# A minibinder on the surface of a Bizionia epimerase

The surface covered by this 64-residue minibinder consisted mostly of loops, with a few helix and strand residues among them, on a nucleoside-diphosphate-sugar epimerase from Bizionia. All structures and binding effects described here were computed, not measured.

Target sequence: MTKTISVLGCGWLGKPLALKLSDNYVVKASNRTHENRSTFEHHNIIHYIIDIQDESLVRSEFLKADILVLPIAHKNSSDFKRLIASIEKSWIKQVIFISSTSVYENKNTIVTEETPTNSSDLAQIEQLFLKAKNFDTTLIRFAGLYGYNRNPVNFISSTKTMSNPEGYINLIHRDDCIAIIEKIISKNLGNTVFNACCSSHPKRKDFYTGLATKYGKPLPEFEATSKDRFKIVSNDKLVHTLNYTFIHNDLTTI

Starting binder: MNKEEVRKIIKEYDGQYDDPIQELIDLLNKYGKKIEISEEELAELFFEYLGFDIDETLEVIKEI

Structure prediction before any mutation:
Amino acid sequence: MTKTISVLGCGWLGKPLALKLSDNYVVKASNRTHENRSTFEHHNIIHYIIDIQDESLVRSEFLKADILVLPIAHKNSSDFKRLIASIEKSWIKQVIFISSTSVYENKNTIVTEETPTNSSDLAQIEQLFLKAKNFDTTLIRFAGLYGYNRNPVNFISSTKTMSNPEGYINLIHRDDCIAIIEKIISKNLGNTVFNACCSSHPKRKDFYTGLATKYGKPLPEFEATSKDRFKIVSNDKLVHTLNYTFIHNDLTTI
Amino acid sequence: MNKEEVRKIIKEYDGQYDDPIQELIDLLNKYGKKIEISEEELAELFFEYLGFDIDETLEVIKEI
Repeated sequence: MTKTISVLGCGWLGKPLALKLSDNYVVKASNRTHENRSTFEHHNIIHYIIDIQDESLVRSEFLKADILVLPIAHKNSSDFKRLIASIEKSWIKQVIFISSTSVYENKNTIVTEETPTNSSDLAQIEQLFLKAKNFDTTLIRFAGLYGYNRNPVNFISSTKTMSNPEGYINLIHRDDCIAIIEKIISKNLGNTVFNACCSSHPKRKDFYTGLATKYGKPLPEFEATSKDRFKIVSNDKLVHTLNYTFIHNDLTTI
Repeated sequence: MNKEEVRKIIKEYDGQYDDPIQELIDLLNKYGKKIEISEEELAELFFEYLGFDIDETLEVIKEI
């Protein structure tokens, strides 16, 4: 039987994910506007208008699916409490929640999935999913998302001295994000947490200076000394559990 | 928050150590409901004070 997958919030990551999934699955996709409707209908994707910020329940037809993927950037605890209550009453058996390695503090360590998380709203939302009943959740903590039109060079400060030149970079390409989600969908993992980050961790100063040079942008100015606030995100669990090989694993060439 | 209050927040922005786009997302999740100016004006302020690309910043803002 072909699985049905609902993708809630088809923005920068969710739109290409939904399009890719439609090759092998029945896909339901949502946005807050009608902008993507013709594109999704052309690909036989059923499109819904859903905004979890509204107090209206997510419609039950959208939640008539086997898997729900949550790539939305909006992260508000009360909105997610309502969403989880709706999922618990639905057909959904598996949720894939897109989190971030920003839940980890920079404490000059290598971070793993066993590393304590902070008190951010995002970390609180993760706990809501881990405590939920009636469905399993895969939490994917993606490192910094890049690729295509989302290039880190476009977000470097040109007017402020940047900190921590000796810190480390943690990123993951959108192609790898989609490939990892596809692998997770093909497996029955139960409640699971993954860090998803490529294996390359250049120094912060080298990385941003190299990007600015490559793209002809003004070179960033860095503080003379680092305050030794970094993290390095380990991908060991993901690689071993999924037998995953990264498409984009070398940040010195981006 | 009015335009002047937003300017102060943006001027005090300290680029994150490994992920400026996620820092922008986290900032917008923290303050987004309180911001009274348009998304376009907000993207223009990030360009004016930090040099962030307007179109890509606007795309991130619109996802929040």

In the starting model, binder residues P20, I21, L24 and F52 gathered around target F155, while polar contacts reached out to target R32, K160 and N170. This binder was the first template, meaning the best design so far, on which new edits were made.

## Around target F155 and K160

The first design changed I to G at position 21 and E to K at position 56. I21 had rested against target R150 and F155, and E56 against target N149, N154 and F155. As a variant of the template, it was predicted to be a far weaker binder. No reliable pose emerged. Glycine probably removed nonpolar cover and loosened helix 2, while lysine brought positive charge near target R150, but the effects could not be separated.

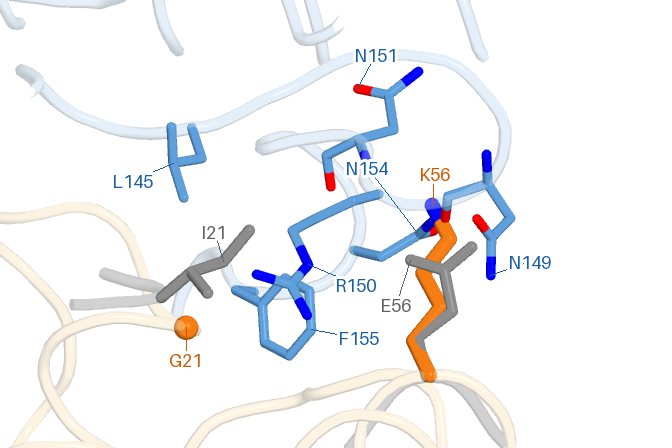
I to G at position 21 and E to K at position 56 on the earlier pose, with old side chains gray, new ones orange and target residues, including R150 and F155, blue. Here and below, any dashes link polar atoms that lie close in one sampled model; the discussion ignores those that don't recur across predictions.

The next design changed D to W at position 19 and G to Y at position 51, both in loops. D19 had lain against target G144, and G51 had grazed target N154 and S158. Following these edits, the binder was expected to bind far less tightly. It could not be placed with confidence, perhaps because one or both rings lacked room.

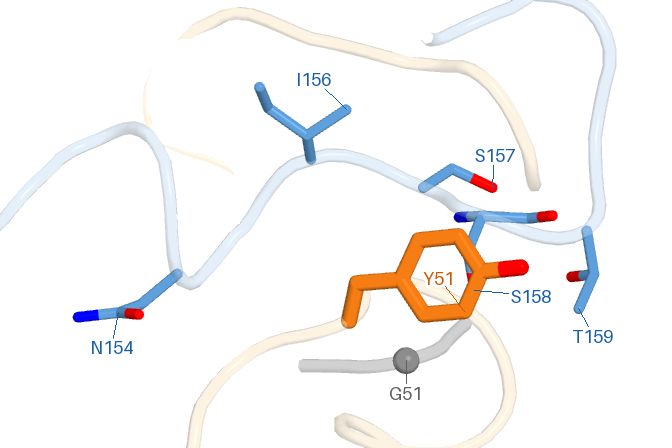
G to Y at position 51, laid onto the earlier pose beside target N154 and S158.

Then came I to D at position 10 and K to Y at position 33. I10, in helix 1, had brushed target K160, and K33, in helix 2, had skimmed target Q53, H74, N76 and D79. The variant's predicted grip was far looser than before. Its position on the target was uncertain. Such light contacts hardly explained this, though aspartate in place of isoleucine may have destabilized the binder's own fold.

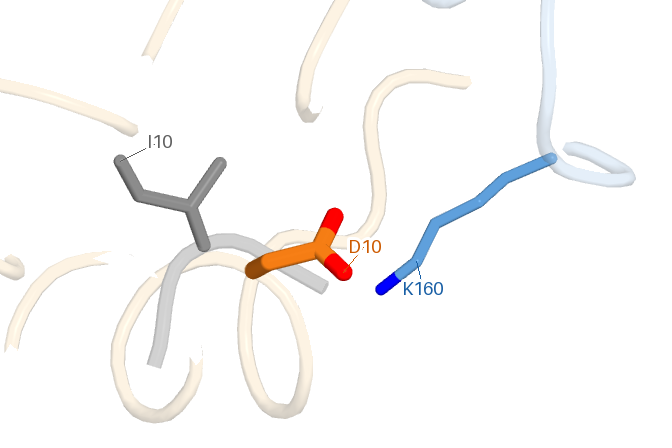
I to D at position 10, laid onto the earlier pose near target K160.

Another design changed Y to F at position 13 and L to K at position 50. The backbone of Y13 had hydrogen-bonded to target K160. L50, in helix 3, had leaned on that lysine and paired its backbone with that of target S158. This variant was predicted to be a far stronger binder, and it became the template.

The pose shifted. F13 had no steady contact, K50 paired backbones with target I156, and binder D14 settled against target S163, hydrogen-bonding to its side chain and backbone. Some contacts with target W12, A73 and K75 were lost. The new seating may have supplied the gain, but neither edit could be credited alone.

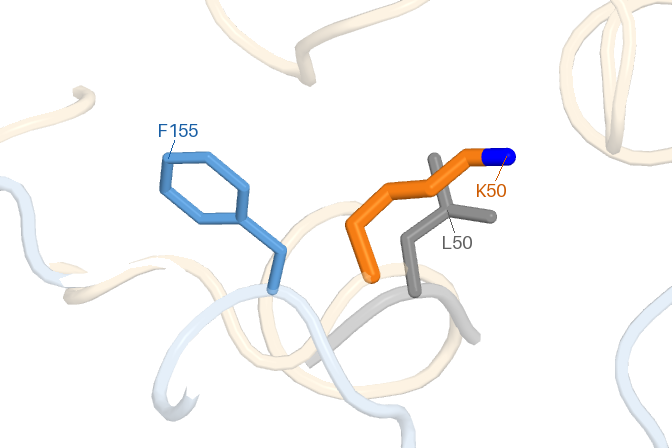
L to K at position 50 near target F155, with the old binder laid onto the new pose.

## The binder's loops and flanking helices

On this template, D to F at position 19 was combined with E to L at position 63. D19 had touched target G144 and F155 and hydrogen-bonded to the backbone of target L145. E63, in helix 4, had bonded through its backbone to target R32. After these edits, modelled binding was far less tight. No dependable pose was found. Both edits replaced acids with nonpolar groups, which may have suited these partly polar surroundings poorly.

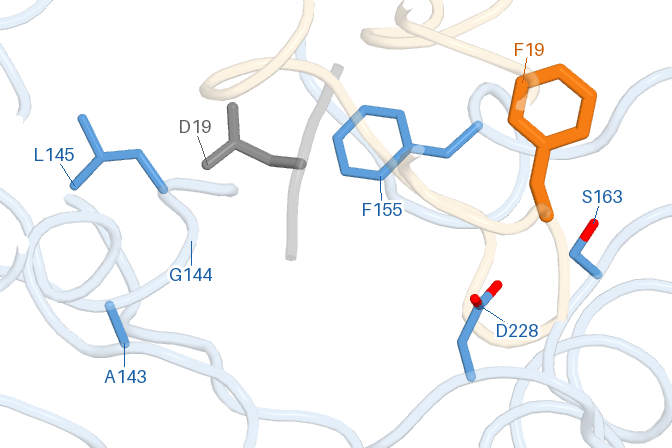
D to F at position 19, laid onto the earlier pose by target G144, L145 and F155.

The next design changed Q to Y at position 22 and G to W at position 51. Q22, in helix 2, had sat against target S100, and G51 had lightly met target N154, I156 and S157. The computed grip was far looser than the template's. The complex had no well-defined arrangement, and crowding by either ring was a plausible cause.

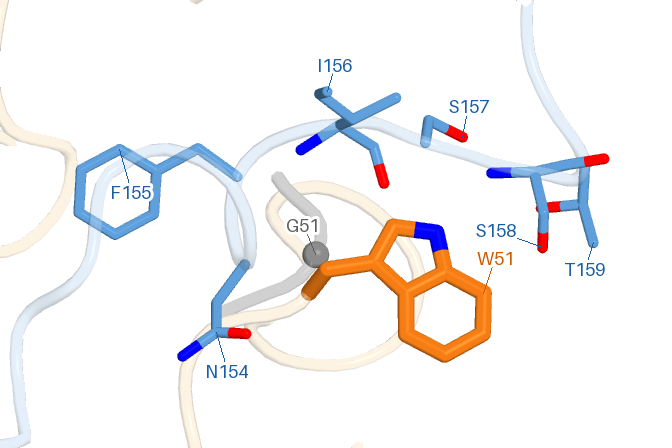
G to W at position 51, with target N154, I156 and S157.

D to F at position 14 came with E to D at position 63. D14 had held target S163, and E63 had made its backbone bond to target R32. The variant was predicted to be a far weaker binder than the template. In a shifted pose, F14 found no steady partner, and the neighboring binder loop lost contacts with target N164, N170 and L145. D63 bonded to the backbone of target W12, and binder K62 formed a salt bridge with target E35. Such gains apparently could not repay the loosened loop.

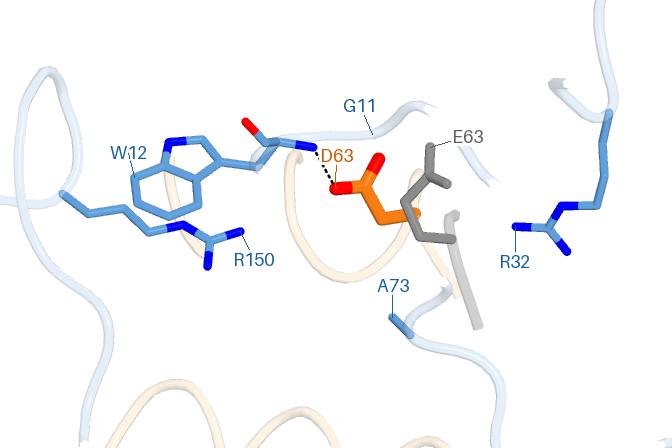
E to D at position 63, with target W12, R32 and R150.

One design changed only G to T at position 51, where glycine had just reached target N154, I156 and S157. Following this edit, the binder was expected to bind far less tightly. It had no trustworthy pose, and here a single edit was responsible. Glycine can adopt backbone angles that are costly for other residues, especially branched ones like threonine, so this loop probably needed its flexibility or its small size.

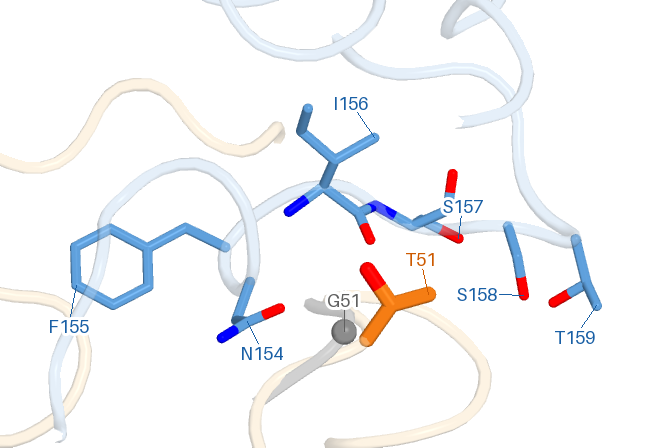
G to T at position 51, laid onto the earlier pose along target N154 to T159.

Next were D to E at position 26 and K to T at position 50. D26, in helix 2, had grazed target S102, and K50 had paired backbones with target I156. This variant's predicted grip was far looser than before. The longer E26 hydrogen-bonded to target S102, but T50 only brushed target S157, and binder D14 let go of target S163. New hydrogen bonds elsewhere seemed not to compensate for releasing this target loop.

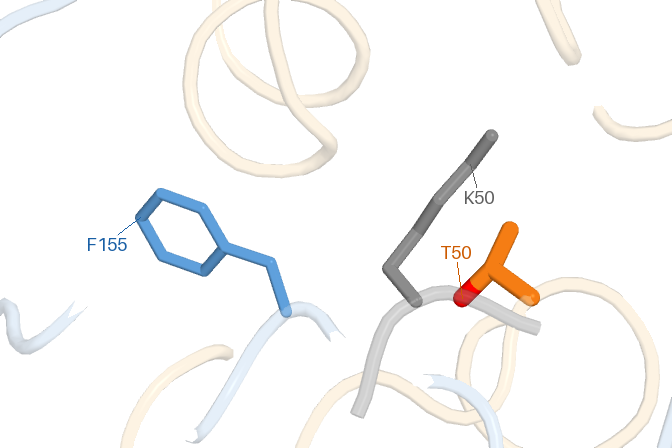
K to T at position 50, with target F155.

## The edges of the patch at target F155

The next edit was F to M at position 52, in a binder loop. F52 had lain on target F155 and paired its backbone with that of target N154. As a variant of the template, this was predicted to be a stronger binder, and it was carried forward. M52 only grazed target N154, and bonds to target L145 and I156 dropped out. However, binder N29 regained its bond to the backbone of target K75, and binder I64 returned to target A73. The local contacts did not explain the gain, though flexible methionine may have let distant parts settle.

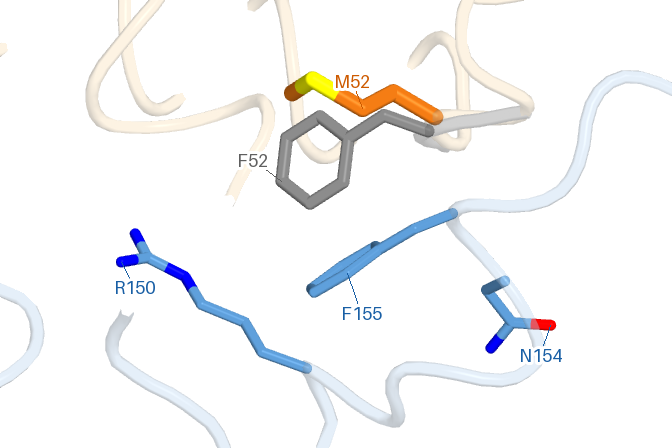
F to M at position 52, with target R150, N154 and F155.

D to S at position 19 was then paired with K to D at position 33. D19 had contacted target G144 and F155, while K33 had no steady partner. With these edits, the binder was expected to bind more tightly, and it became the template. S19 stayed against target F155, and D33 made no lasting contact. Binder D18 gave up a bond to the backbone of target N170 but gained a hydrogen bond to target T101 and a salt bridge with target K231. Binder Q16 also met target D228. A small, neutral neighbor may have freed D18 to reposition, although the charge reversal at position 33 could have contributed.

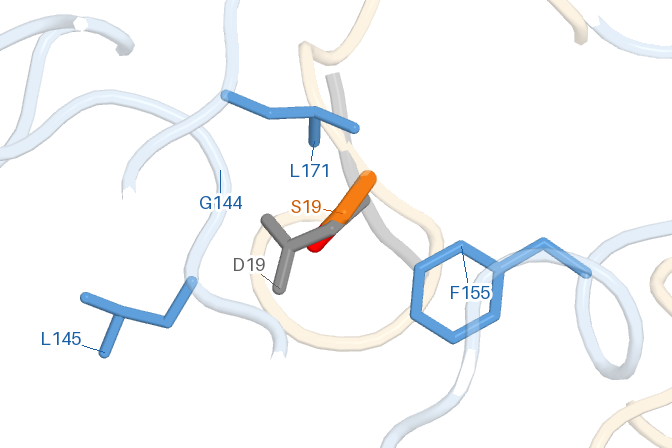
D to S at position 19, with target G144, L145, F155 and L171.

The following design changed S to D at position 19 and K to A at position 50. S19 had rested on target F155, and in this template K50 had again paired backbones with target I156. The modelled grip was far looser than before. No convincing pose remained. Earlier templates had accommodated D19, which cast suspicion on the alanine or the combination.

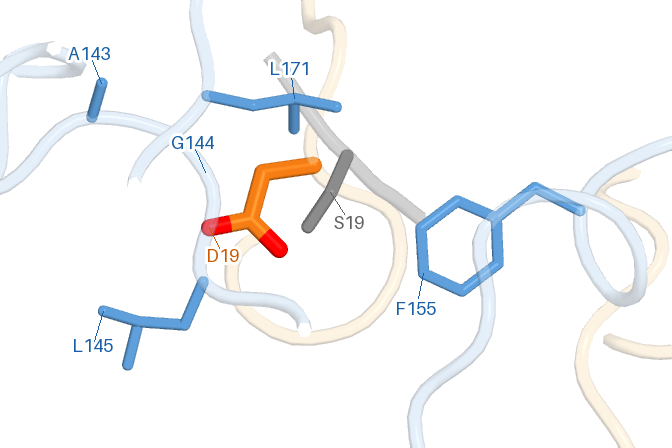
S to D at position 19, with target G144, L145 and F155.

## The polar rim at target T101, K160 and S163

D to N at position 18 came with Q to V at position 22. D18 had engaged target T101, N170 and K231, while Q22 had hydrogen-bonded to target S100 and T101 and touched target S102. This variant was predicted to be a far weaker binder. N18 found hydrogen bonds to target Y168, N170 and Y208 but lacked the salt bridge. V22 made only glancing contacts, and binder S19 and I21 came off target F155. Losing the charge, the glutamine's polar reach, or both probably unseated this region.

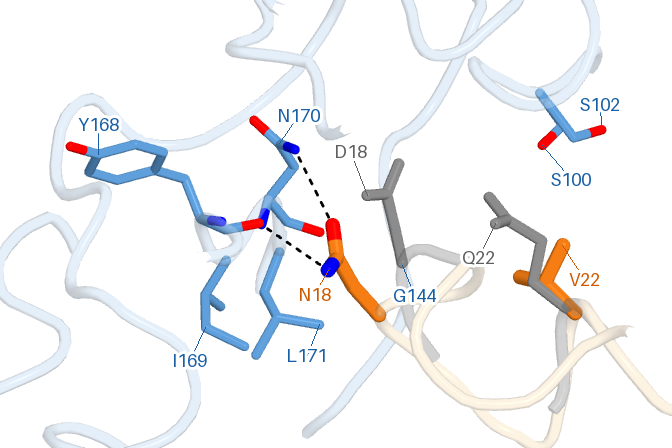
D to N at position 18 and Q to V at position 22, with target S100, S102, Y168 and N170.

In helix 3, a design changed E to Y at position 48 and Y to W at position 49. Both old residues had lain against target K160, with E48 adding a salt bridge to it and backbone bonds to target S157 and T159. Following these edits, computed binding was far less tight. The binder could not be reliably positioned. Removing the lysine's charge partner was a likely cost, and added bulk may have been another.

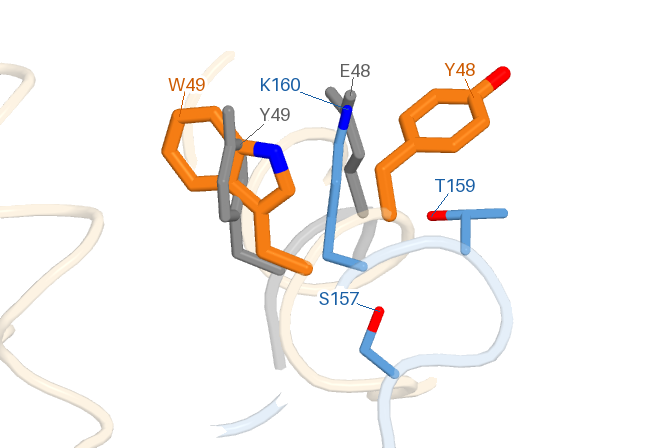
E to Y at position 48 and Y to W at position 49, laid onto the earlier pose by target S157, T159 and K160.

D to F at position 14 was also tried with G to Q at position 51. D14 had hydrogen-bonded to target S163, and G51 had skirted target N154, I156 and S157. The variant's predicted grip was far looser than the template's. It yielded no credible pose. Either edit might have sufficed, since one removed a hydrogen-bonding side chain and the other replaced the loop glycine.

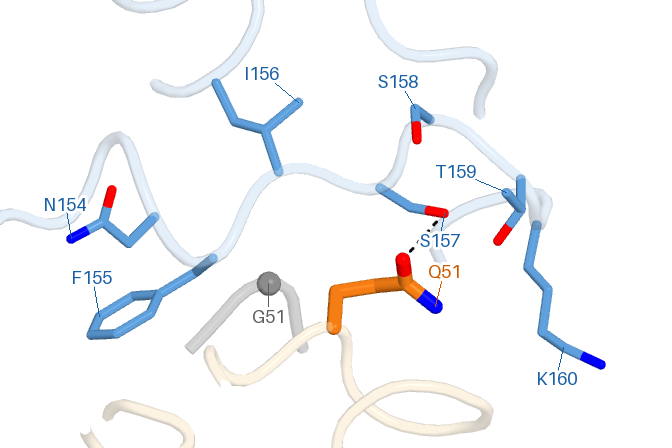
G to Q at position 51, with target N154 to K160.

## The whole interface

The best design carried Y to F at position 13, D to S at position 19, K to D at position 33, L to K at position 50 and F to M at position 52. It was predicted to bind far better than the start, with a confidently modelled interface.

Final binder: MNKEEVRKIIKEFDGQYDSPIQELIDLLNKYGDKIEISEEELAELFFEYKGMDIDETLEVIKEI

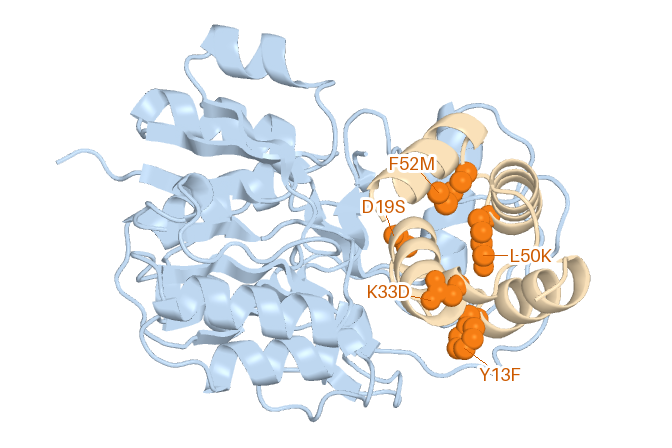
The final complex, with the target pale blue, the binder pale orange and side chains that differ from the start as orange spheres.

The predictions favored a binder that covered target F155 with nonpolar P20 and I21, beside a small residue at position 19. Around that patch they favored polar partners: binder D14 for target S163, binder D18 for target T101, N170 and K231, binder Q22 for target S100 and T101, and acids at binder positions 48 and 56 for target K160 and R150, respectively. Binder K50, G51 and M52 suited backbone pairing with target I156 and N154.

Only the preferences for glycine at position 51 and methionine over phenylalanine at position 52 rested on single edits. The predictions argued against replacing that glycine and, less certainly, against aromatic rings at binder positions 14, 19, 22 and 48, giving up the isoleucines at 10 and 21, or trading the hold on target S163 for hydrogen bonds elsewhere.